# Nanobody variants against a histidine-containing phosphotransfer protein

The target is a histidine-containing phosphotransfer protein from malvids.

Target sequence: MESKHVHEQIAAMRQSFFNEEVLNENFSQLEQLEGKDNPNFVEEVFTMYLRDSIAFLETIEEAMKTIPIDSTKMDSILHQLKGSSASVGANKVLKEVNKTRQVLGKGNLERTKASILELRKEYDNFKAKLEPYFQI

Starting nanobody, numbered sequentially along the chain: EVQLVESGGRLVRTGGSLRLSCAASGSLSSVLFLGWFRQAPGKEREVVALIFPGGTMPWHADFVKGRFTISRDNAKNTVYLQMNSLKPEDTAVYYCAAFVGTELALYWGQGTQVTVSS

Co-folded model of the target and the binder:
Amino acid sequence: MESKHVHEQIAAMRQSFFNEEVLNENFSQLEQLEGKDNPNFVEEVFTMYLRDSIAFLETIEEAMKTIPIDSTKMDSILHQLKGSSASVGANKVLKEVNKTRQVLGKGNLERTKASILELRKEYDNFKAKLEPYFQI
Amino acid sequence: EVQLVESGGRLVRTGGSLRLSCAASGSLSSVLFLGWFRQAPGKEREVVALIFPGGTMPWHADFVKGRFTISRDNAKNTVYLQMNSLKPEDTAVYYCAAFVGTELALYWGQGTQVTVSS
Repeated sequence: MESKHVHEQIAAMRQSFFNEEVLNENFSQLEQLEGKDNPNFVEEVFTMYLRDSIAFLETIEEAMKTIPIDSTKMDSILHQLKGSSASVGANKVLKEVNKTRQVLGKGNLERTKASILELRKEYDNFKAKLEPYFQI
Repeated sequence: EVQLVESGGRLVRTGGSLRLSCAASGSLSSVLFLGWFRQAPGKEREVVALIFPGGTMPWHADFVKGRFTISRDNAKNTVYLQMNSLKPEDTAVYYCAAFVGTELALYWGQGTQVTVSS
């Protein structure tokens, strides 16, 4: 049984994610699905999300190295990342995905490259914040 | 509005296999994930498996891992649950569900009965 102090630290950490808009209320829906028969559900979903998201990002980053870029393929991958980010409530990552899709759709390659760099930074920030939460 | 129609539930013997289908229609652009839940008599409805957009993040409850597989056909807007090595405790009404993020709500189908006999 965890101590009262550890419970308070976990709750404060969780609340900070909402206060900083790292997470949104879709994350709360995942928490509601967790129960005694699936006690690690949220952690398992997040582990899959992080693994799949880095694979998507690496594919996007590699695709940007070749000119001309395949905008349709890139947007398809970004669409998948948008859906998965929304599903787990990864709010700041989701916002960067939407921004990247917008600038890609306008055909501005330089702004698209810049947006992909910001998306990768936001994913890295997300991972750095959320992984310790689930390790406790 | 989202409509979900399940099919494929029937009586099967212990150790048998069955595939459930769920056809999704309506305003699907706001659907964040689809899944299967089940409810046995006298028990709470419980999550069995979920699938996220793109079909790349399937999740399965521990009590079905290795036996059940969720999958999705995006062209048909259909979600499947392949059920292998069925046990009497898998007897339940199986419900398809869709989570619509803009409403923070789960939509449910009417359910399909699965009965596993010894």

Every structure and binding outcome described here is computed rather than measured.

## 1. T56S

Predicted binding of the T56S variant is about level with that of its parent, the starting nanobody. In the binder's CDR2, Thr56 only grazes target Asp52, whereas serine rests against target Phe56. Binder Leu32 also picks up target Asn26. Serine keeps the hydroxyl and gives up a methyl group, which seems to matter little here. The parent stays.

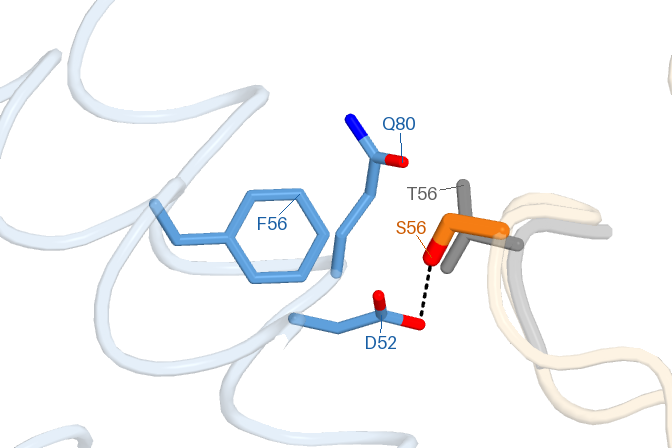
T56S, with the old side chain in gray, the new one in orange, and target Asp52, Phe56 and Gln80 in blue. These views use one predicted model apiece and draw its polar contacts as dashes; the description keeps to bonds found in a majority of the models.

## 2. G54R

The G54R change decreases the binder's predicted affinity. Gly54, in CDR2, lightly brushes target Gln80. The arginine variant cannot be placed reliably on the target, so no contacts explain the loss, though a long, charged side chain may suit this spot poorly. Gly54 stays.

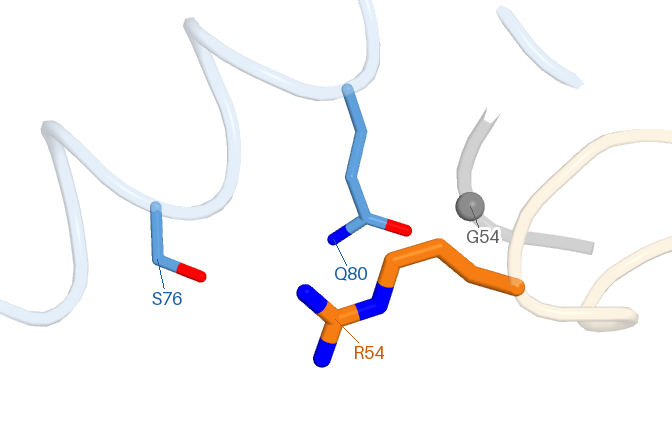
G54R near target Ser76 and Gln80.

## 3. F99Y

For F99Y, the computed verdict is strongly favorable. Phe99, in CDR3, lies against target Asn26 and Gln29. Tyrosine keeps both contacts and adds a hydrogen bond to Asn26, which binder Leu32 now touches too. The likely benefit is that the ring stays in place while its hydroxyl gives a polar amide a partner. This design becomes the parent.

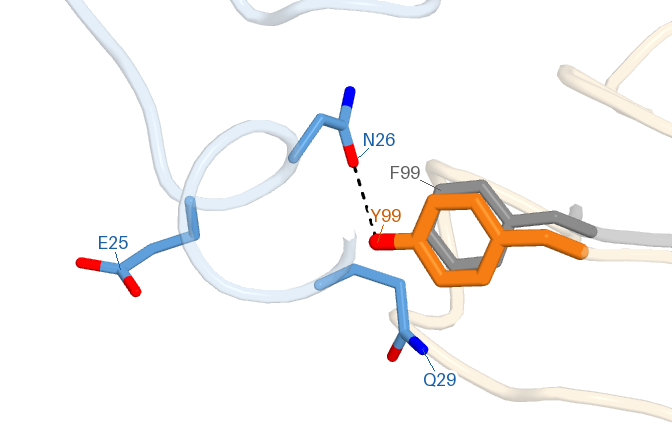
F99Y beside target Glu25, Asn26 and Gln29.

## 4. F52S/G101Q

Swap in F52S/G101Q and the nanobody is predicted to be a much weaker binder. In the parent, Phe52 of CDR2 presses against target Val45 and Ser87, while Gly101 of CDR3 skims target Asn26. The variant has no dependable bound arrangement. Losing the aromatic surface could be responsible, as could crowding from glutamine, and this design cannot separate the two. Neither is kept.

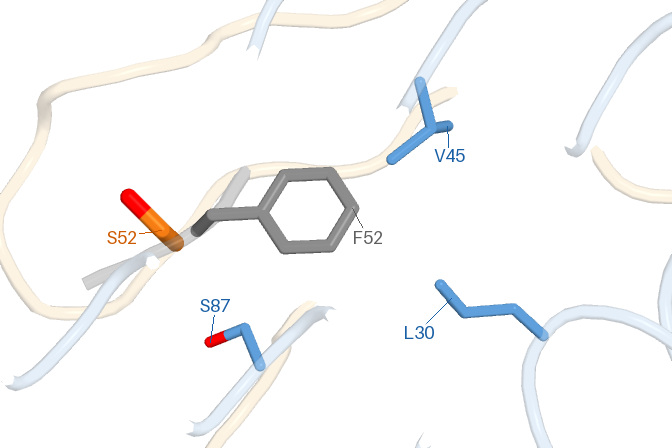
F52S laid onto the parent's pose, with target Leu30, Val45 and Ser87.

## 5. G54L/M57F

Under G54L/M57F, modelled affinity holds roughly steady. In CDR2, Leu54 reaches target His79, where glycine only brushed target Phe56 and Gln80. Binder Phe57 keeps methionine's contacts with target Met48 and Tyr49 and adds Asp52. However, binder Phe52 leaves target Val45, so gains and losses may cancel. The parent is unchanged.

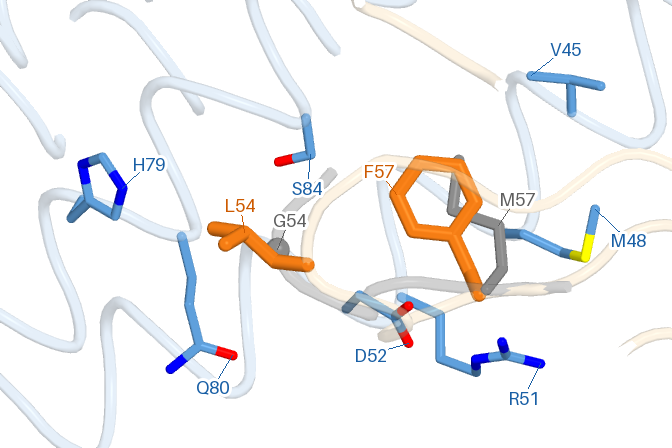
G54L/M57F among target residues including Met48, Asp52, His79 and Gln80.

## 6. Y99L/L106V

Predicted binding of the Y99L/L106V variant shows a large loss relative to the parent. In CDR3, Leu99 meets target Leu33, giving up tyrosine's hydrogen bond to target Asn26 and its packing against Asn26 and Gln29. Binder Val106 loses leucine's faint contact with target Gln29 and Leu33. Other contacts shift as well, with binder Phe33 trading target Leu33 for Ser87. Design 3 makes the missing tyrosine a plausible cause, but valine may contribute. Both changes are dropped.

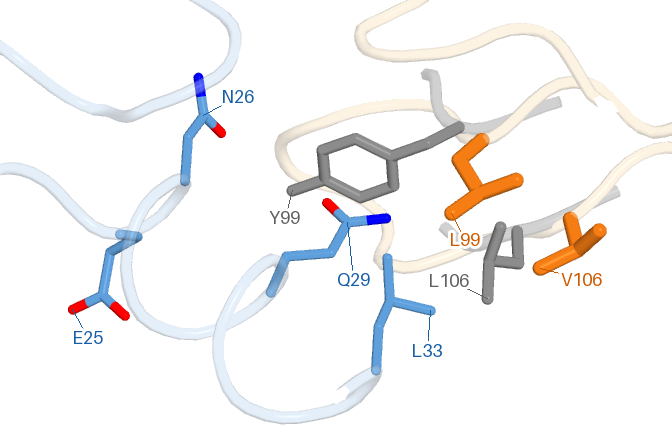
Y99L/L106V with target Glu25, Asn26, Gln29 and Leu33.

## 7. L50R

The L50R change sharply decreases expected affinity. Leu50, in CDR2, sits against target Phe41, while the arginine variant's placement is uncertain. A reasonable inference is that this hydrophobic contact cannot accommodate a charge, which is costly to remove from water. Leu50 stays.

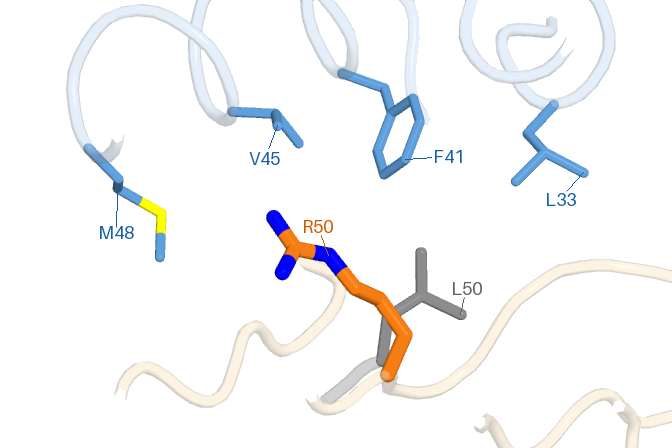
L50R laid onto the parent's pose, with target Leu33, Phe41, Val45 and Met48.

## 8. G54Y

For G54Y, the predicted verdict is favorable. Where glycine just reached target Phe56 and Gln80, tyrosine lies along target His79, Gln80, Gly83 and Ser84. Target Gly83 has no side chain, so it probably leaves a shallow space on the helix that suits a flat ring. Binder Thr56 also gains hydrogen bonds to target Asp52, and framework Phe63 meets target Asp37, although binder Leu32 and Phe52 lose target Asn26 and Ser87, respectively. The new parent carries G54Y/F99Y.

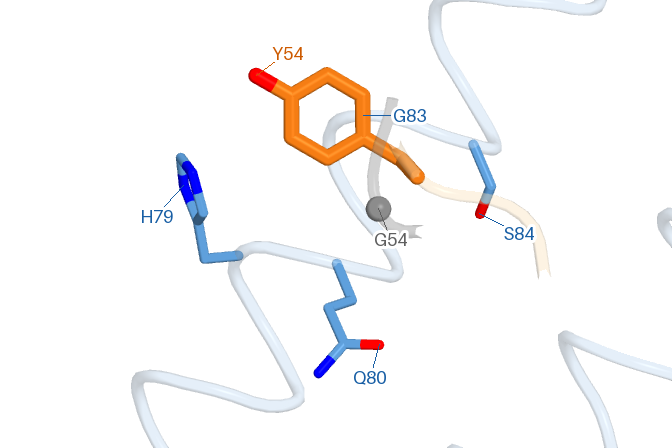
G54Y beside target His79, Gln80, Gly83 and Ser84.

## 9. Y54K

Swap in Y54K and the modelled binder ends up far weaker. Of the target patch that tyrosine covers, lysine retains only Gly83. Binder Thr56 loses its backbone hydrogen bond to target Asp52, and binder Phe52 trades target Val45 for Ser87. Together with the arginine and leucine variants, this suggests that size alone is not enough: the patch seems to reward a broad ring and disfavor flexible, positively charged chains. Tyr54 stays.

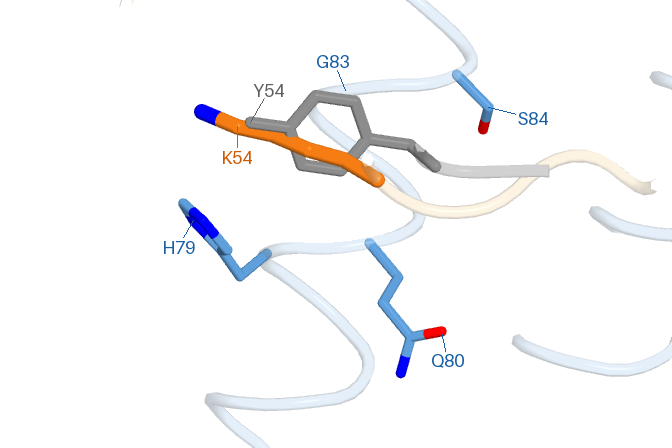
Y54K beside target His79, Gln80, Gly83 and Ser84.

## 10. L32G/T56Y

Under L32G/T56Y, computed affinity goes down steeply. The parent's Leu32, in CDR1, nestles against target Ala86 and Ser87, with a backbone hydrogen bond to the latter. Its Thr56 hydrogen-bonds to target Asp52 and touches target Phe56. The variant yields no trustworthy pose. Glycine removes packing and may loosen the loop, while tyrosine may be too bulky, so either could be at fault. Neither is kept.

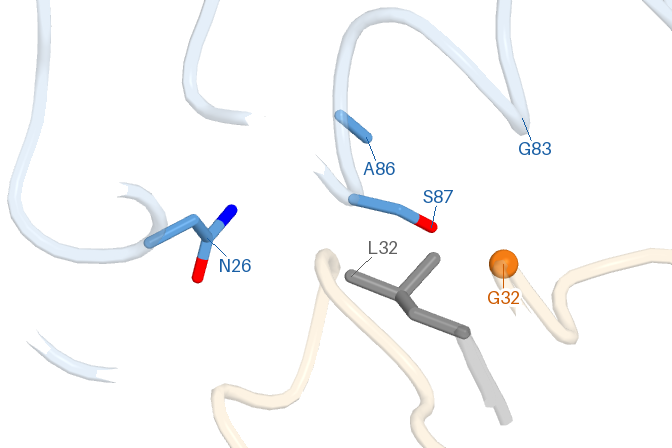
L32G with target Asn26, Gly83, Ala86 and Ser87.

## 11. G101S

Predicted binding of the G101S variant falls far below the parent's. Glycine and serine both merely graze target Asn26, so the local contacts do not explain the result. Over in CDR2, Tyr54 loses target Ser84, and Thr56 loses its packing and backbone hydrogen bond with target Asp52. Perhaps glycine allows a CDR3 shape that seats the whole binder. Gly101 stays.

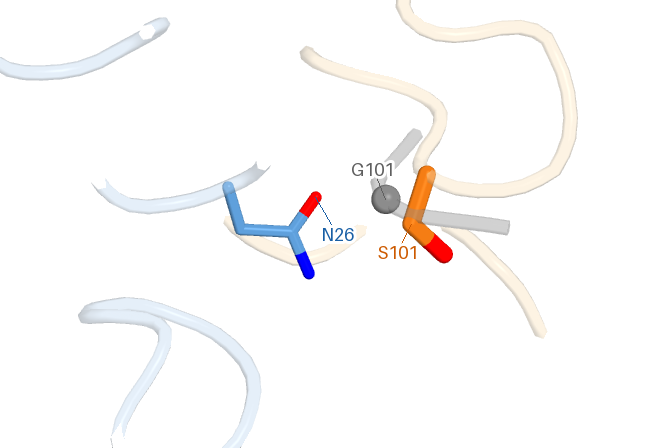
G101S near target Asn26.

## 12. F33Y/P53L

Together, the F33Y/P53L changes increase predicted affinity. In CDR1, Phe33 touches target Leu30 and Leu33, while tyrosine keeps only Leu30. In CDR2, Leu53 brushes target Gln80, where proline made no lasting contact. Binder Gly55 gains a backbone hydrogen bond to that glutamine, and binder Phe52 and Leu104 pick up target Ser87 and Asn26, respectively. Binder Leu32 loses its backbone bond to Ser87. Removing proline may let CDR2 settle differently, but neither change is tested alone, so credit goes to the pair. Both join the parent.

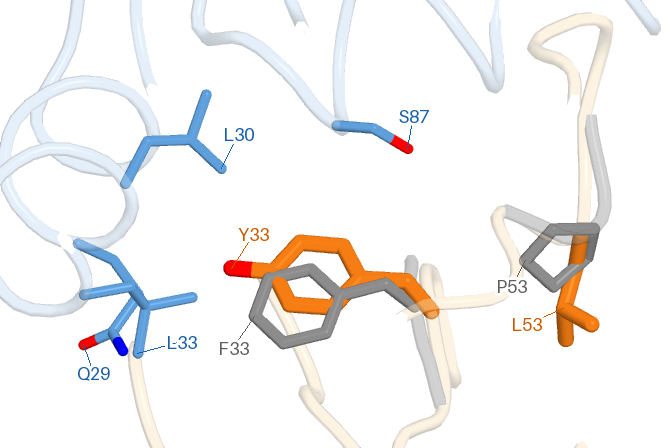
F33Y/P53L with target Gln29, Leu30, Leu33 and Ser87.

## 13. L34M

For L34M, the computed verdict is essentially neutral. Neither leucine nor methionine at this CDR1 position consistently touches the target, which may be why the hydrophobic exchange is tolerated. Binder Leu104 gains target Gln29 without evident benefit, and the parent stays.

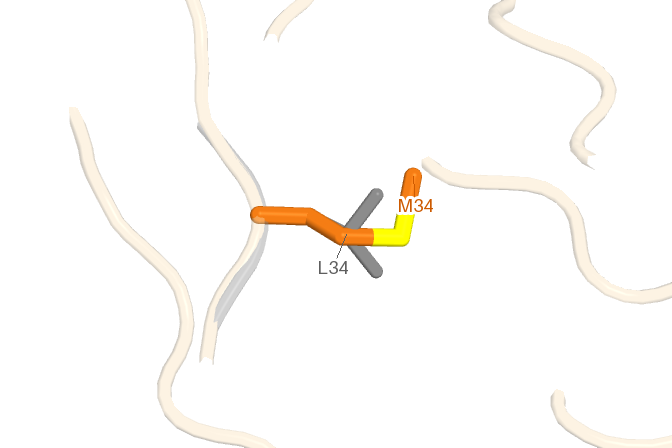
L34M, with no target residue close enough to be drawn.

## 14. T56L

Swap in T56L and the nanobody is expected to bind much like its parent. Leucine keeps the contact with target Met48 and the backbone hydrogen bond to target Asp52. It gives up threonine's side-chain hydrogen bond but reaches target Tyr49 and Ser84. Binder Phe52, Tyr54 and Leu104 lose some packing, so the exchange appears to even out. Thr56 stays.

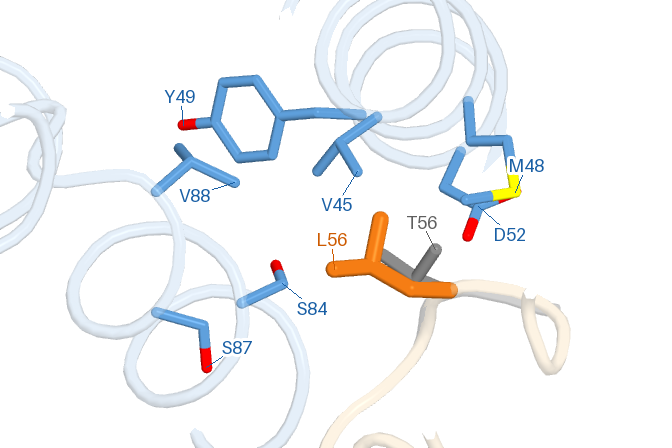
T56L among target residues including Met48, Tyr49, Asp52 and Ser84.

## 15. L106F

Under L106F, predicted affinity holds about steady. Leu106, in CDR3, leans on target Gln29, whereas phenylalanine leans on target Leu33. The new contact apparently just substitutes for the old, and the change is not kept.

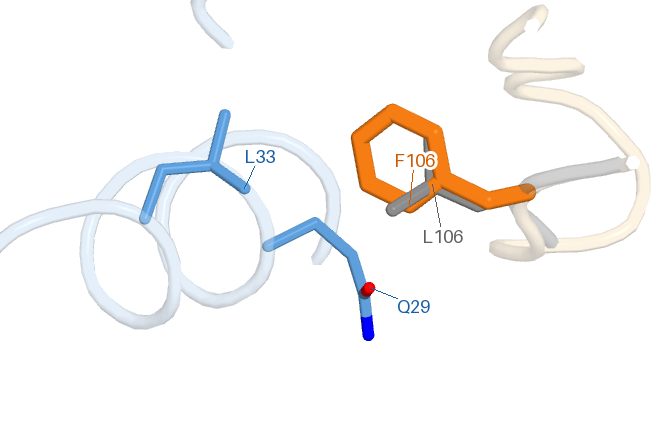
L106F beside target Gln29 and Leu33.

## What this target wants from a binder

The best overall is design 12, which carries F33Y/P53L/G54Y/F99Y and is predicted, with a confidently modelled interface, to bind far better than the start.

Final sequence: EVQLVESGGRLVRTGGSLRLSCAASGSLSSVLYLGWFRQAPGKEREVVALIFLYGTMPWHADFVKGRFTISRDNAKNTVYLQMNSLKPEDTAVYYCAAYVGTELALYWGQGTQVTVSS

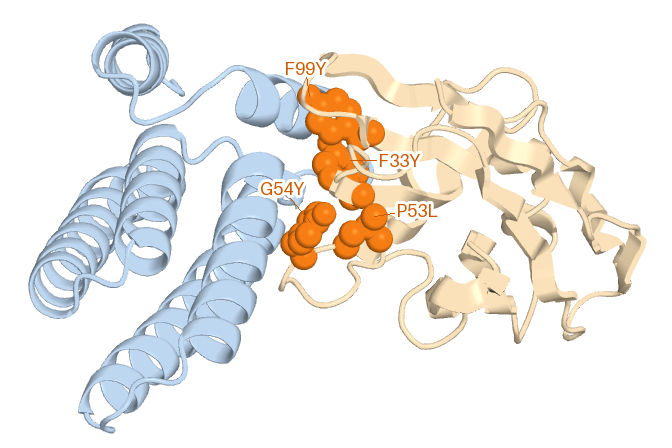
The final complex, with the target in pale blue, the binder in pale orange and the side chains that differ from the start as orange spheres.

The predictions favor tyrosine at binder position 99, where it packs against target Asn26 and Gln29 and hydrogen-bonds to the former, and at position 54, where it covers the target helix from His79 to Ser84. They favor binder Tyr33 and Leu53 as a pair.

Around these, the best model keeps hydrophobic binder side chains on the target: Leu32 on Ala86 and Ser87, Leu50 on Phe41, and Phe52 on Val45 and Ser87. Binder Trp59 also meets target Asn38, Phe41 and Glu44, though it is never varied. There is latitude elsewhere in the binder, with serine or leucine tolerated at 56, methionine at 34 and phenylalanine at 106.

The predictions disfavor positive charge at binder positions 50 and 54, and even a small serine in place of Gly101. They also caution against shrinking binder Leu32, Phe52 or Tyr99, although that evidence comes from paired changes.